# Fitting a helical minibinder to a DUF5675 protein

A phenylalanine lies on one of the strands of this target, a DUF5675 domain-containing protein from Cytophagales. Together with a valine, an isoleucine and a leucine, its ring forms a greasy patch bordered by polar and charged side chains.

Target sequence: MNSLVLIRTHFEEKQTLGQLFVLNDQADELFSCFTLELPWKDNEQFVSCIPAGRYKVVPRNSEKYGDHLHILGVPDRSLILIHEANFYFELLGCICIGRKQLDINGDSLKDVTSSVATKNKLLSFITQPTEISIS

Starting minibinder, 92 residues long: MRERLQAILNVLFRILLFYAQQQESKKIRRIVVRMYKFFNDNNLSKEDVDEIEKFKIEAQKLEKEKDPKKMLKLVKRLEKFYLRIKKKIESQ

Backbone model:
């Protein structure tokens, strides 16, 4: 069973940057990508990334995002997803993913690129319920 | 204790992952991510958490020095510690 590890690497005023790893049962890396989240603001709904911890993750589908991932059991939060987006201001506490971290809109803040393609590749490795370890 | 461990791991492994990236070393990156997952996923004793904190403090000093040979030695020492704890937990 493949599992997820998110290592947060940069903690900025408006956003959190990181890397997401897909590991097999032997903890070997099958895939990795970059992440973008909101900053840590005491787990406050809509403005904070979620607390560090270990969470269950399930495949989910919705009209807005198609296939994506749903992180379960987050204290005092609901609908924390891993989905496509490029910029921090698109997020209400979810995690978005991309192939690279680059400033693509000129605001001097790094964004994530190729988010839809990256999500689709991630989902090719995560086809059943699993867990994510977040720093 | 859980919150303390998470804070320690956050700092330590941010530094180690950056180091692995700068060295362009898939081998170091693999070890770093594997160790992170193990420490994050298991219930560690207070003594083990205290030891990991010493590694965090040393990593913070070495990050400022920008000496990749000393950081590599720290990674190898941490790996030895990790393997000892892994054997202890898996033998239960």
């Amino acid at each position: 069973m493949n599992s997820l590890v998110l290592i947060r690497t940069h903690f900025e005023e408006k956003q959190t940057l990181g890397q997401l790893f897909v590991l097999n049962d032997q903890a070997d890396e099958l895939f990795s990508c970059f992440t973008l989240e909101l900053p840590w603001k005491d787990n406050e709904q809509f403005v904070s990334c979620i607390p560090a911890g270990r969470y269950k993750v399930v495949p989910r589908n919705s009209e807005k995002y198609g296939d994506h991932l749903h992180i379960l059991g987050v204290p005092d939060r609901s609908l924390i997803l891993i989905h496509e987006a490029n910029f921090y201001f698109e997020l209400l506490g979810c995690i978005c993913i991309g192939r690279k971290q680059l400033d693509i809109n000129g605001d001097s803040l790094k964004d994530v690129t190729s988010s839809v393609a990256t999500k689709n590749k991630l989902l090719s490795f995560i086809t059943q319920p699993t867990e994510i370890s977040i720093s | 204790m859980r919150e303390r461990l998470q804070a320690i791991l956050n700092v330590l492994f941010r530094i180690l992952l950056f180091y692995a990236q700068q060295q362009e070393s898939k081998k170091i990156r693999r070890i770093v991510v594997r160790m992170y997952k193990f420490f994050n996923d298991n219930n560690l004793s207070k003594e083990d958490v205290d030891e990991i904190e010493k590694f965090k403090i040393e990593a913070q000093k070495l990050e400022k020095e920008k000496d990749p040979k000393k950081m590599l030695k720290l990674v190898k020492r941490l790996e030895k510690f990790y393997l000892r704890i892994k054997k202890k937990i898996e033998s239960q």

The starting binder laid two helices across that patch. Helix 1 placed Leu17 against the target's Ile7 and Phe21, while helix 2 brought Val33, Tyr36 and Lys37 onto the same surface and reached the target's acidic Asp28 and Glu29 with two arginines. Each round mutated the current lead, the best design up to that point, and was compared with it. Nothing here was measured: every structure and outcome is a computed prediction.

## Round 1: Gln60

Mutating glutamine 60 to glutamate made no appreciable predicted difference. This position on the binder's helix 3 had no lasting contact with the target in either form, so the new charge probably had little to act on. The starting design remained the current lead.

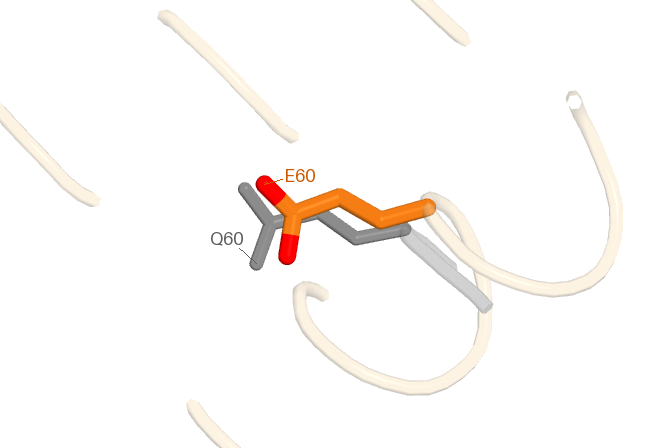
Glutamine 60 to glutamate, with the old side chain in gray and the new in orange; target residues, blue in close-ups, are too distant to appear here. Only one of the repeated predictions is pictured each time, with dashes for its possible hydrogen bonds; a bond that most other predictions lack is treated as absent in the text.

## Round 2: Arg30 and Asp41

Arginine 30 to tyrosine, together with aspartate 41 to tryptophan, was predicted to destabilize the complex severely. On helix 2, Arg30 had only grazed the target's Asp28, but Asp41 had hydrogen bonded to the target's Arg54 and Ser133. A bulky indole may fit poorly at that polar spot, although the mutant could not be placed reliably and neither mutation was tested alone.

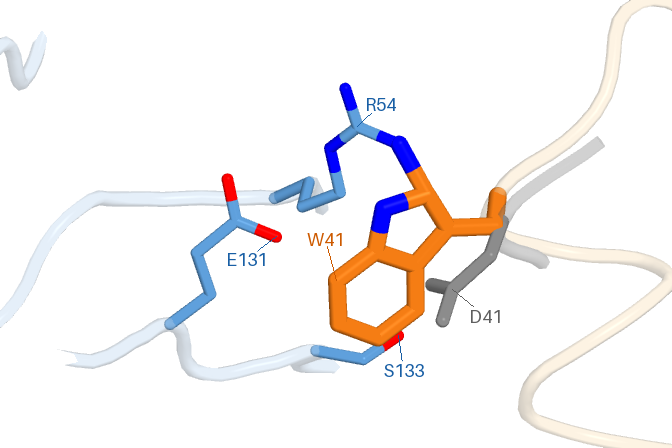
Aspartate 41 to tryptophan, beside the target's Arg54, Glu131 and Ser133.

## Round 3: Gln21 and Glu24

For glutamine 21 to methionine plus glutamate 24 to lysine, the predicted effect was strongly positive. On helix 1, Gln21 had hardly reached the target's Gln19, whereas Met21 settled against it. Binder position 24, in a loop, stayed free of the target.

Methionine's flexible, nonpolar chain may cover this surface better than an amide, and lysine may suit an acidic target from a distance, but their shares could not be separated. Both were carried forward in the new lead.

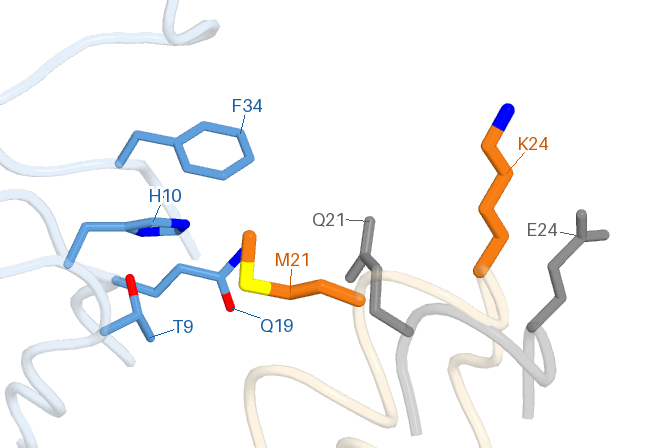
Glutamine 21 to methionine and glutamate 24 to lysine, with the target's Thr9, His10, Gln19 and Phe34.

## Round 4: Leu17 and Arg34

Leucine 17 to alanine with arginine 34 to phenylalanine was expected to hurt badly. Leu17 had rested on the target's Ile7, Thr9 and Phe21. Arg34 had held a target loop through a salt bridge to Asp28, contact with Ala27 and a hydrogen bond to the Gln26 backbone. No dependable arrangement emerged for the mutant, plausibly because alanine is too short for the first job and phenylalanine lacks the charge for the second.

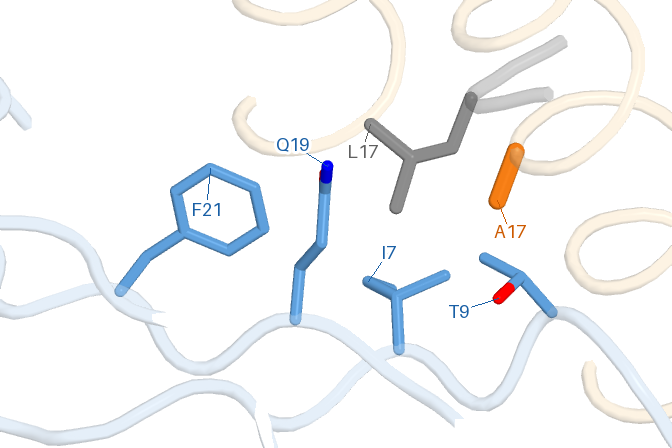
Leucine 17 to alanine, facing the target's Ile7, Thr9, Gln19 and Phe21.

## Round 5: Asn10 and Met21

Asparagine 10 to histidine and methionine 21 to aspartate had a negative predicted effect. The binder's new histidine kept a contact with the target's Ser135 and added Phe11, while Asp21 hydrogen bonded to the target's Gln19 where methionine had leaned on it. These new contacts did not pay off, perhaps because drawing a carboxylate out of water costs more than a hydrogen bond returns.

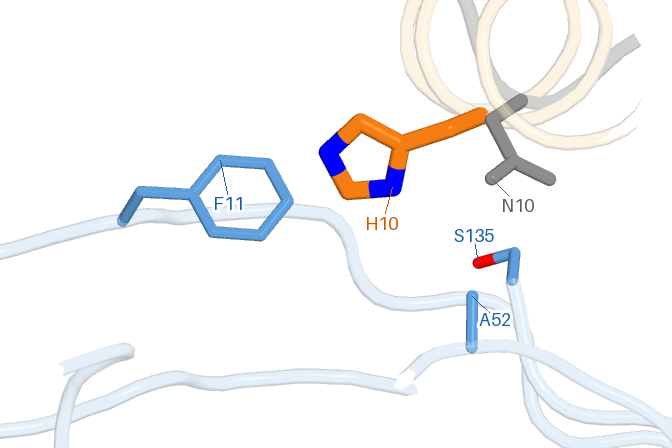
Asparagine 10 to histidine, near the target's Phe11, Ala52 and Ser135.

## Round 6: Asn10

Asparagine 10 to serine left the predicted stability about where it was. The shorter side chain on helix 1 only skimmed the target's Ser135, against which asparagine had rested, suggesting that this contact was worth little. The current lead kept Asn10.

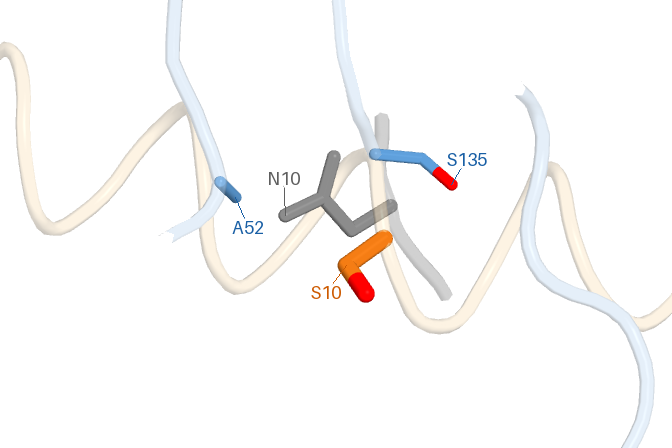
Asparagine 10 to serine, with the target's Ala52 and Ser135.

## Round 7: Arg34 and Asn40

Changing arginine 34 to tyrosine and asparagine 40 to tryptophan was predicted to destabilize the complex. Tyr34 gave up the salt bridge to the target's Asp28 and merely brushed Asp25 and Gln26. Farther along helix 2, Trp40 lay against the target's Gly53 and Arg54, without asparagine's hydrogen bonds to Arg54 and Ser133. The binder also shifted, possibly through losing one anchor while making room for a large ring.

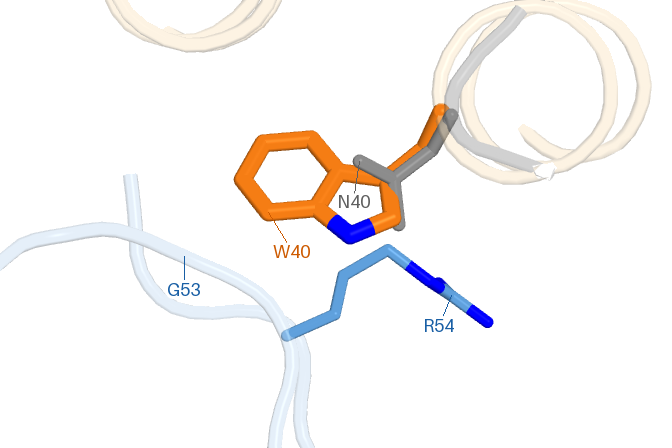
Asparagine 40 to tryptophan by the target's Gly53 and Arg54, with the old binder overlaid on the new pose.

## Round 8: Arg29 and Arg30

The predicted effect of arginine 29 to tyrosine and arginine 30 to tyrosine was sharply negative. The binder's Arg29 had done two jobs, lying against the target's Phe21 and pairing with its Glu29, which Arg30 touched only lightly. Tyrosine can cover a ring but cannot form a salt bridge, which may be why the mutant found no convincing position on the target.

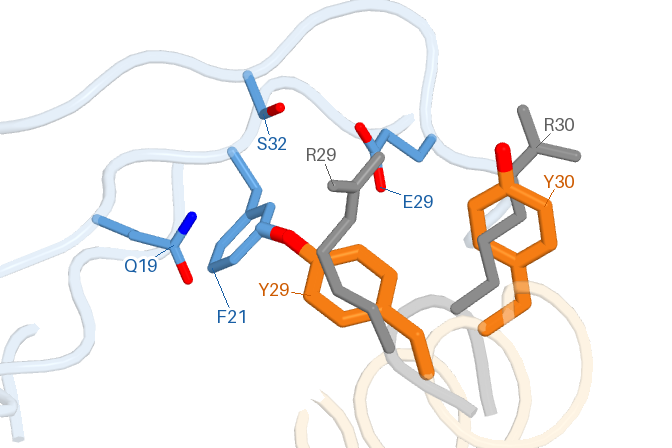
Arginines 29 and 30 to tyrosine, with the target's Gln19, Phe21, Glu29 and Ser32.

## Round 9: Asn40

Asparagine 40 to alanine was expected neither to help nor to hurt. The hydrogen bonds to the target's Arg54 and Ser133 disappeared, and alanine made no lasting contact in their place. Polar groups at an interface's edge often bond just as well to water, so those links may have added little. The current lead was unchanged.

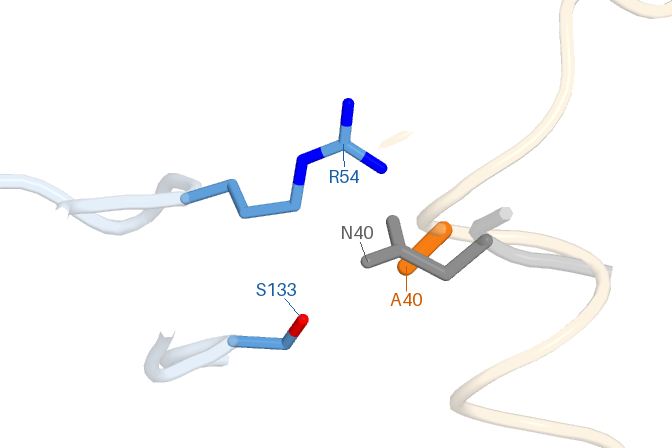
Asparagine 40 to alanine, opposite the target's Arg54 and Ser133.

## Round 10: Met21 and Asn40

Methionine 21 to tyrosine, paired with asparagine 40 to serine, was predicted to destabilize the complex greatly. Tyr21 made only glancing contact with the target's Gln19 and Phe34, losing methionine's closer fit, while Ser40 retained a backbone hydrogen bond with the target's Arg54. Since position 40 had tolerated alanine, the rigid tyrosine was the likelier cause, though it was not tested alone.

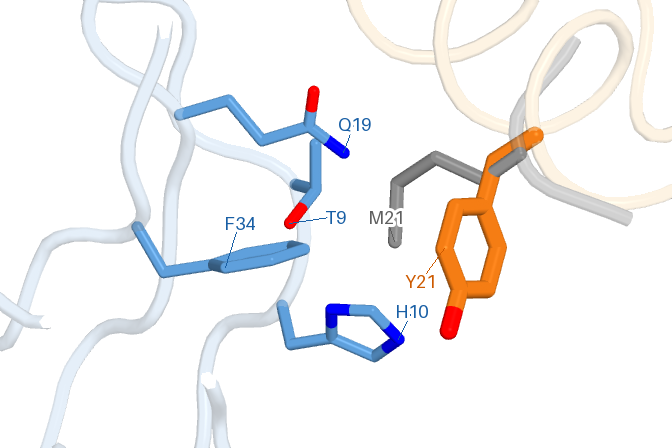
Methionine 21 to tyrosine, among the target's Thr9, His10, Gln19 and Phe34.

## Round 11: Val33 and Arg34

Valine 33 to glutamate and arginine 34 to leucine were together expected to hurt a great deal. Val33 had sat on the target's Phe21 and Leu23, with Arg34 gripping the neighboring loop. The binder adopted a different placement, in which neither new residue kept hold of the target. The pair probably mismatched both surfaces, offering charge to a greasy patch and a hydrocarbon to an acidic loop.

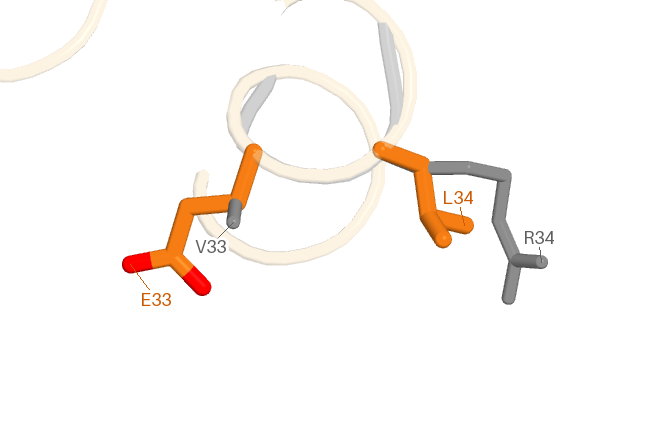
Valine 33 to glutamate and arginine 34 to leucine, with the old binder overlaid on the new pose and no target residue near enough to draw.

## Round 12: Arg29 and Arg34

Arginine 29 to asparagine with arginine 34 to alanine gave a large negative predicted effect. These mutations removed the salt bridge partners of the target's Glu29 and Asp28, and the resulting complex could not be modelled with confidence. Short, neutral side chains presumably had neither the reach nor the charge for that loop.

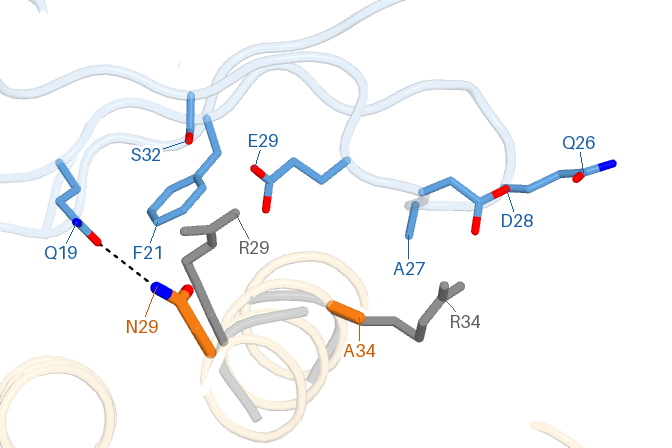
Arginine 29 to asparagine and arginine 34 to alanine, with target residues including Phe21, Asp28 and Glu29.

## Round 13: Tyr36

On its own, tyrosine 36 to asparagine was predicted to destabilize the complex. From helix 2, Tyr36 had covered the target's Val5 and Ile7. Asparagine still touched Ile7 and formed a hydrogen bond to the target's Ser135, but no longer reached Val5. The polar link was apparently a poor trade for a broad ring over nonpolar surface.

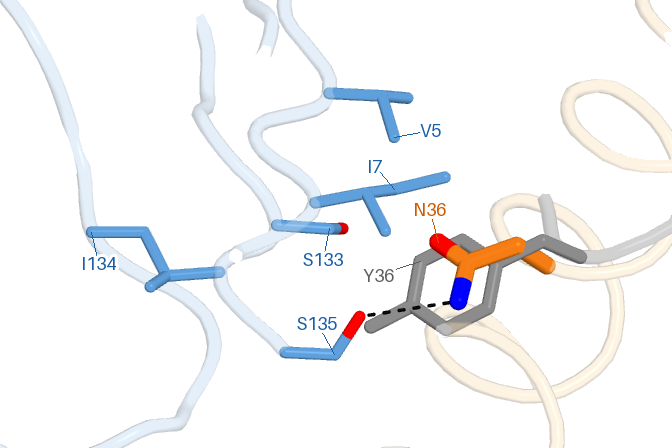
Tyrosine 36 to asparagine, over the target's Val5, Ile7, Ser133, Ile134 and Ser135.

## Round 14: Asn10 and Arg14

Combining asparagine 10 to serine with arginine 14 to valine was expected to hurt substantially. Ser10 still met the target's Ser135, and Val14, like arginine, lay against the target's Thr9 and Phe11. The serine alone had been neutral in round 6, which pointed to the loss of Arg14 from helix 1. The contacts did not explain why it cost so much.

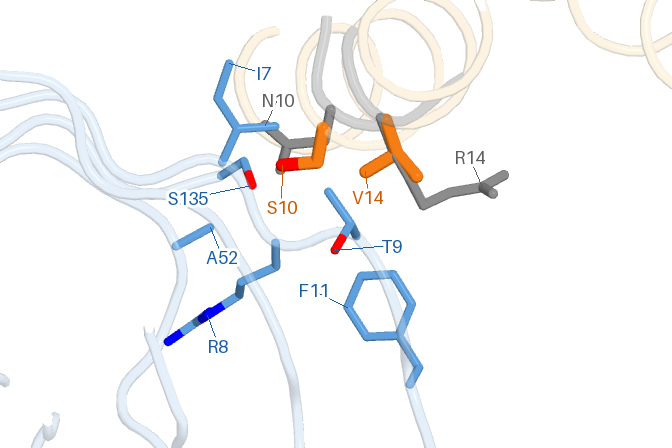
Arginine 14 to valine and asparagine 10 to serine, with target residues including Thr9, Phe11 and Ser135.

## Round 15: Ile31 and Asn40

Isoleucine 31 to leucine and asparagine 40 to valine were predicted to stabilize the complex. Binder position 31 had no persistent target contact before or after. Val40 stayed against the target's Arg54 without asparagine's hydrogen bonds, and the binder's Arg30 came to rest on the target's Glu29.

Valine may suit the hydrocarbon stem of Arg54, and leucine generally favors a helix more than isoleucine does, so either could have contributed. Both entered the current lead.

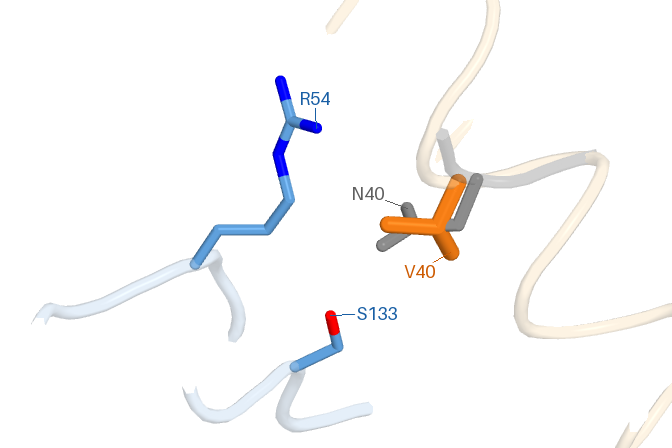
Asparagine 40 to valine, next to the target's Arg54 and Ser133.

## Round 16: Arg30 and Val40

With arginine 30 to valine and valine 40 to lysine, the predicted effect was heavily negative. Val30 still touched the target's Glu29 but offered it no opposite charge. Lys40 left the target's Arg54 for Ser133 and a hydrogen bond to the Ile134 backbone. Lost attraction at one site, repulsion from Arg54 at the other, or both could account for the result.

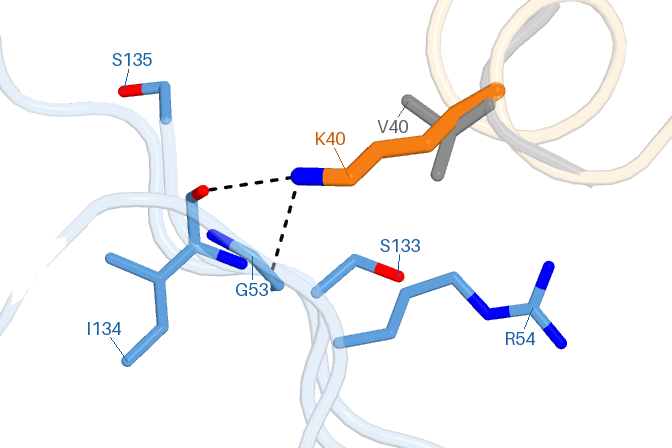
Valine 40 to lysine, with the target's Gly53, Arg54, Ser133, Ile134 and Ser135.

## Round 17: Arg2 and Leu17

Arginine 2 to tyrosine plus leucine 17 to histidine was expected to hurt. Tyr2 removed a positive charge near the target's Arg54 but formed no lasting contact. His17 kept the target's Ile7 and Phe21 and hydrogen bonded to Gln19, yet lost Thr9, while the binder's Tyr36 slipped off Ile7. A polar ring on the greasy patch may have outweighed any relief from charge repulsion.

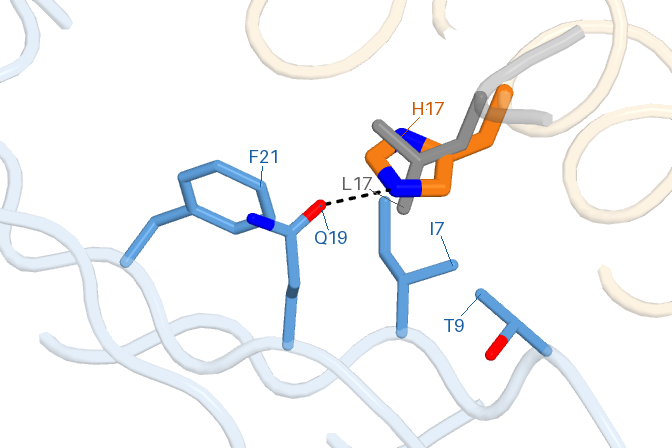
Leucine 17 to histidine, against the target's Ile7, Thr9, Gln19 and Phe21.

## Round 18: Lys37

The single mutation of lysine 37 to serine was predicted to destabilize the complex markedly. Lys37 had stretched from helix 2 across the target's Val5 and Leu23 and formed a salt bridge with Glu131. Serine scarcely reached the target's Leu23 and Ala27. Lysine's long stem and charged tip seemed well matched to this border between nonpolar and acidic surface.

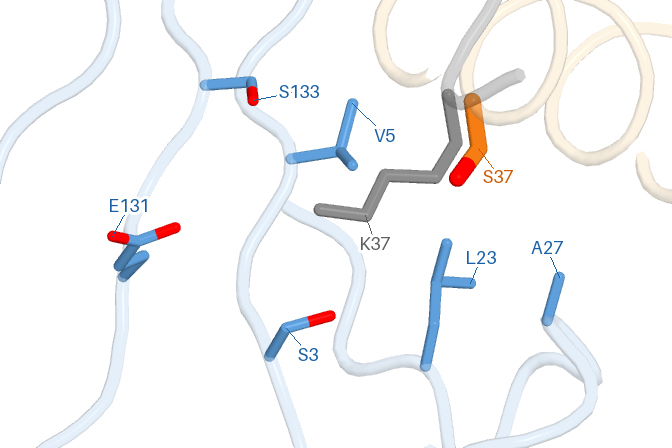
Lysine 37 to serine, with target residues including Val5, Leu23, Ala27 and Glu131.

## Round 19: Phe18

Phenylalanine 18 to valine was expected to help greatly. On helix 1, Phe18 had leaned on the target's His10, whereas valine sat against Thr9. Elsewhere, the binder's Val40 stopped resting on the target's Arg54. The smaller side chain may have let the helix seat more comfortably, though these modest contact changes hardly explained the size of the gain. The mutation was kept.

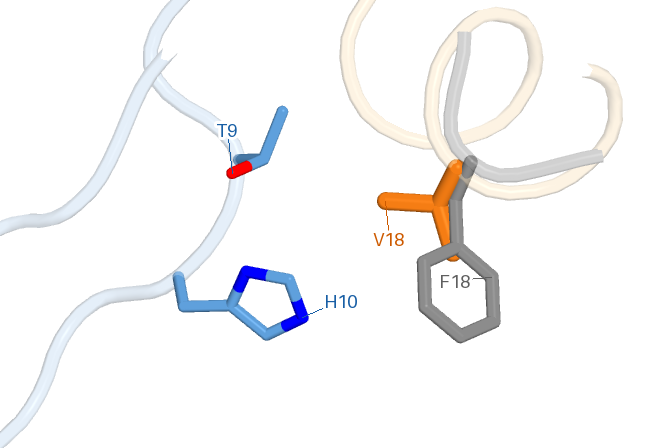
Phenylalanine 18 to valine, beside the target's Thr9 and His10.

## What this target wants from a binder

The best design came from round 19 and was predicted to form a far more stable complex than the starting binder. It differed by Val18, Met21, Lys24, Leu31 and Val40.

Final sequence: MRERLQAILNVLFRILLVYAMQQKSKKIRRLVVRMYKFFVDNNLSKEDVDEIEKFKIEAQKLEKEKDPKKMLKLVKRLEKFYLRIKKKIESQ

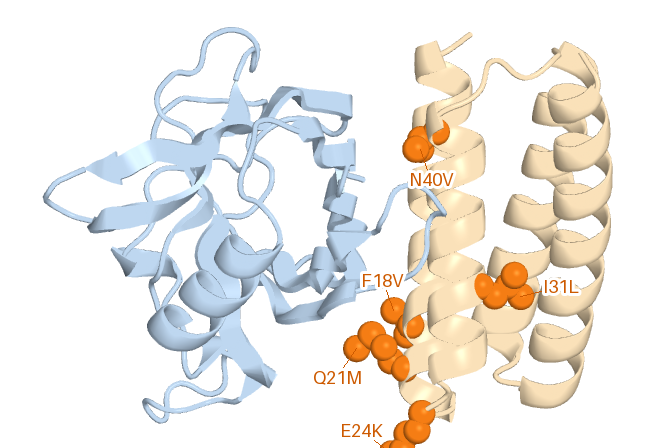
The whole final complex, with the target in pale blue, the binder in pale orange and side chains that differ from the start as orange spheres.

The predictions favor nonpolar cover for the target's Val5, Ile7, Phe21 and Leu23, supplied by the binder's aliphatic Leu17 and Val33, the ring of Tyr36 and the stem of Lys37. Around that center they favor long, positive side chains: binder Arg29 and Arg34 for the target's Glu29 and Asp28, and binder Arg14 over the target's Thr9 and Phe11. Tyr36 and Lys37 were tested singly, whereas the case for positions 17, 29, 33 and 34 rests on paired mutations.

At the binder's edges, the predictions prefer compact valine to phenylalanine at position 18. Less certainly, they favor flexible methionine at 21 and a small nonpolar residue at 40. They disfavor polar groups on the greasy patch, neutral replacements for the arginines facing the acidic loop, and shorter side chains at 14, 36 or 37. Every pair that put a large aromatic ring on helix 2 also fared worse, and a new hydrogen bond was no predicted substitute for nonpolar cover at the center of the site.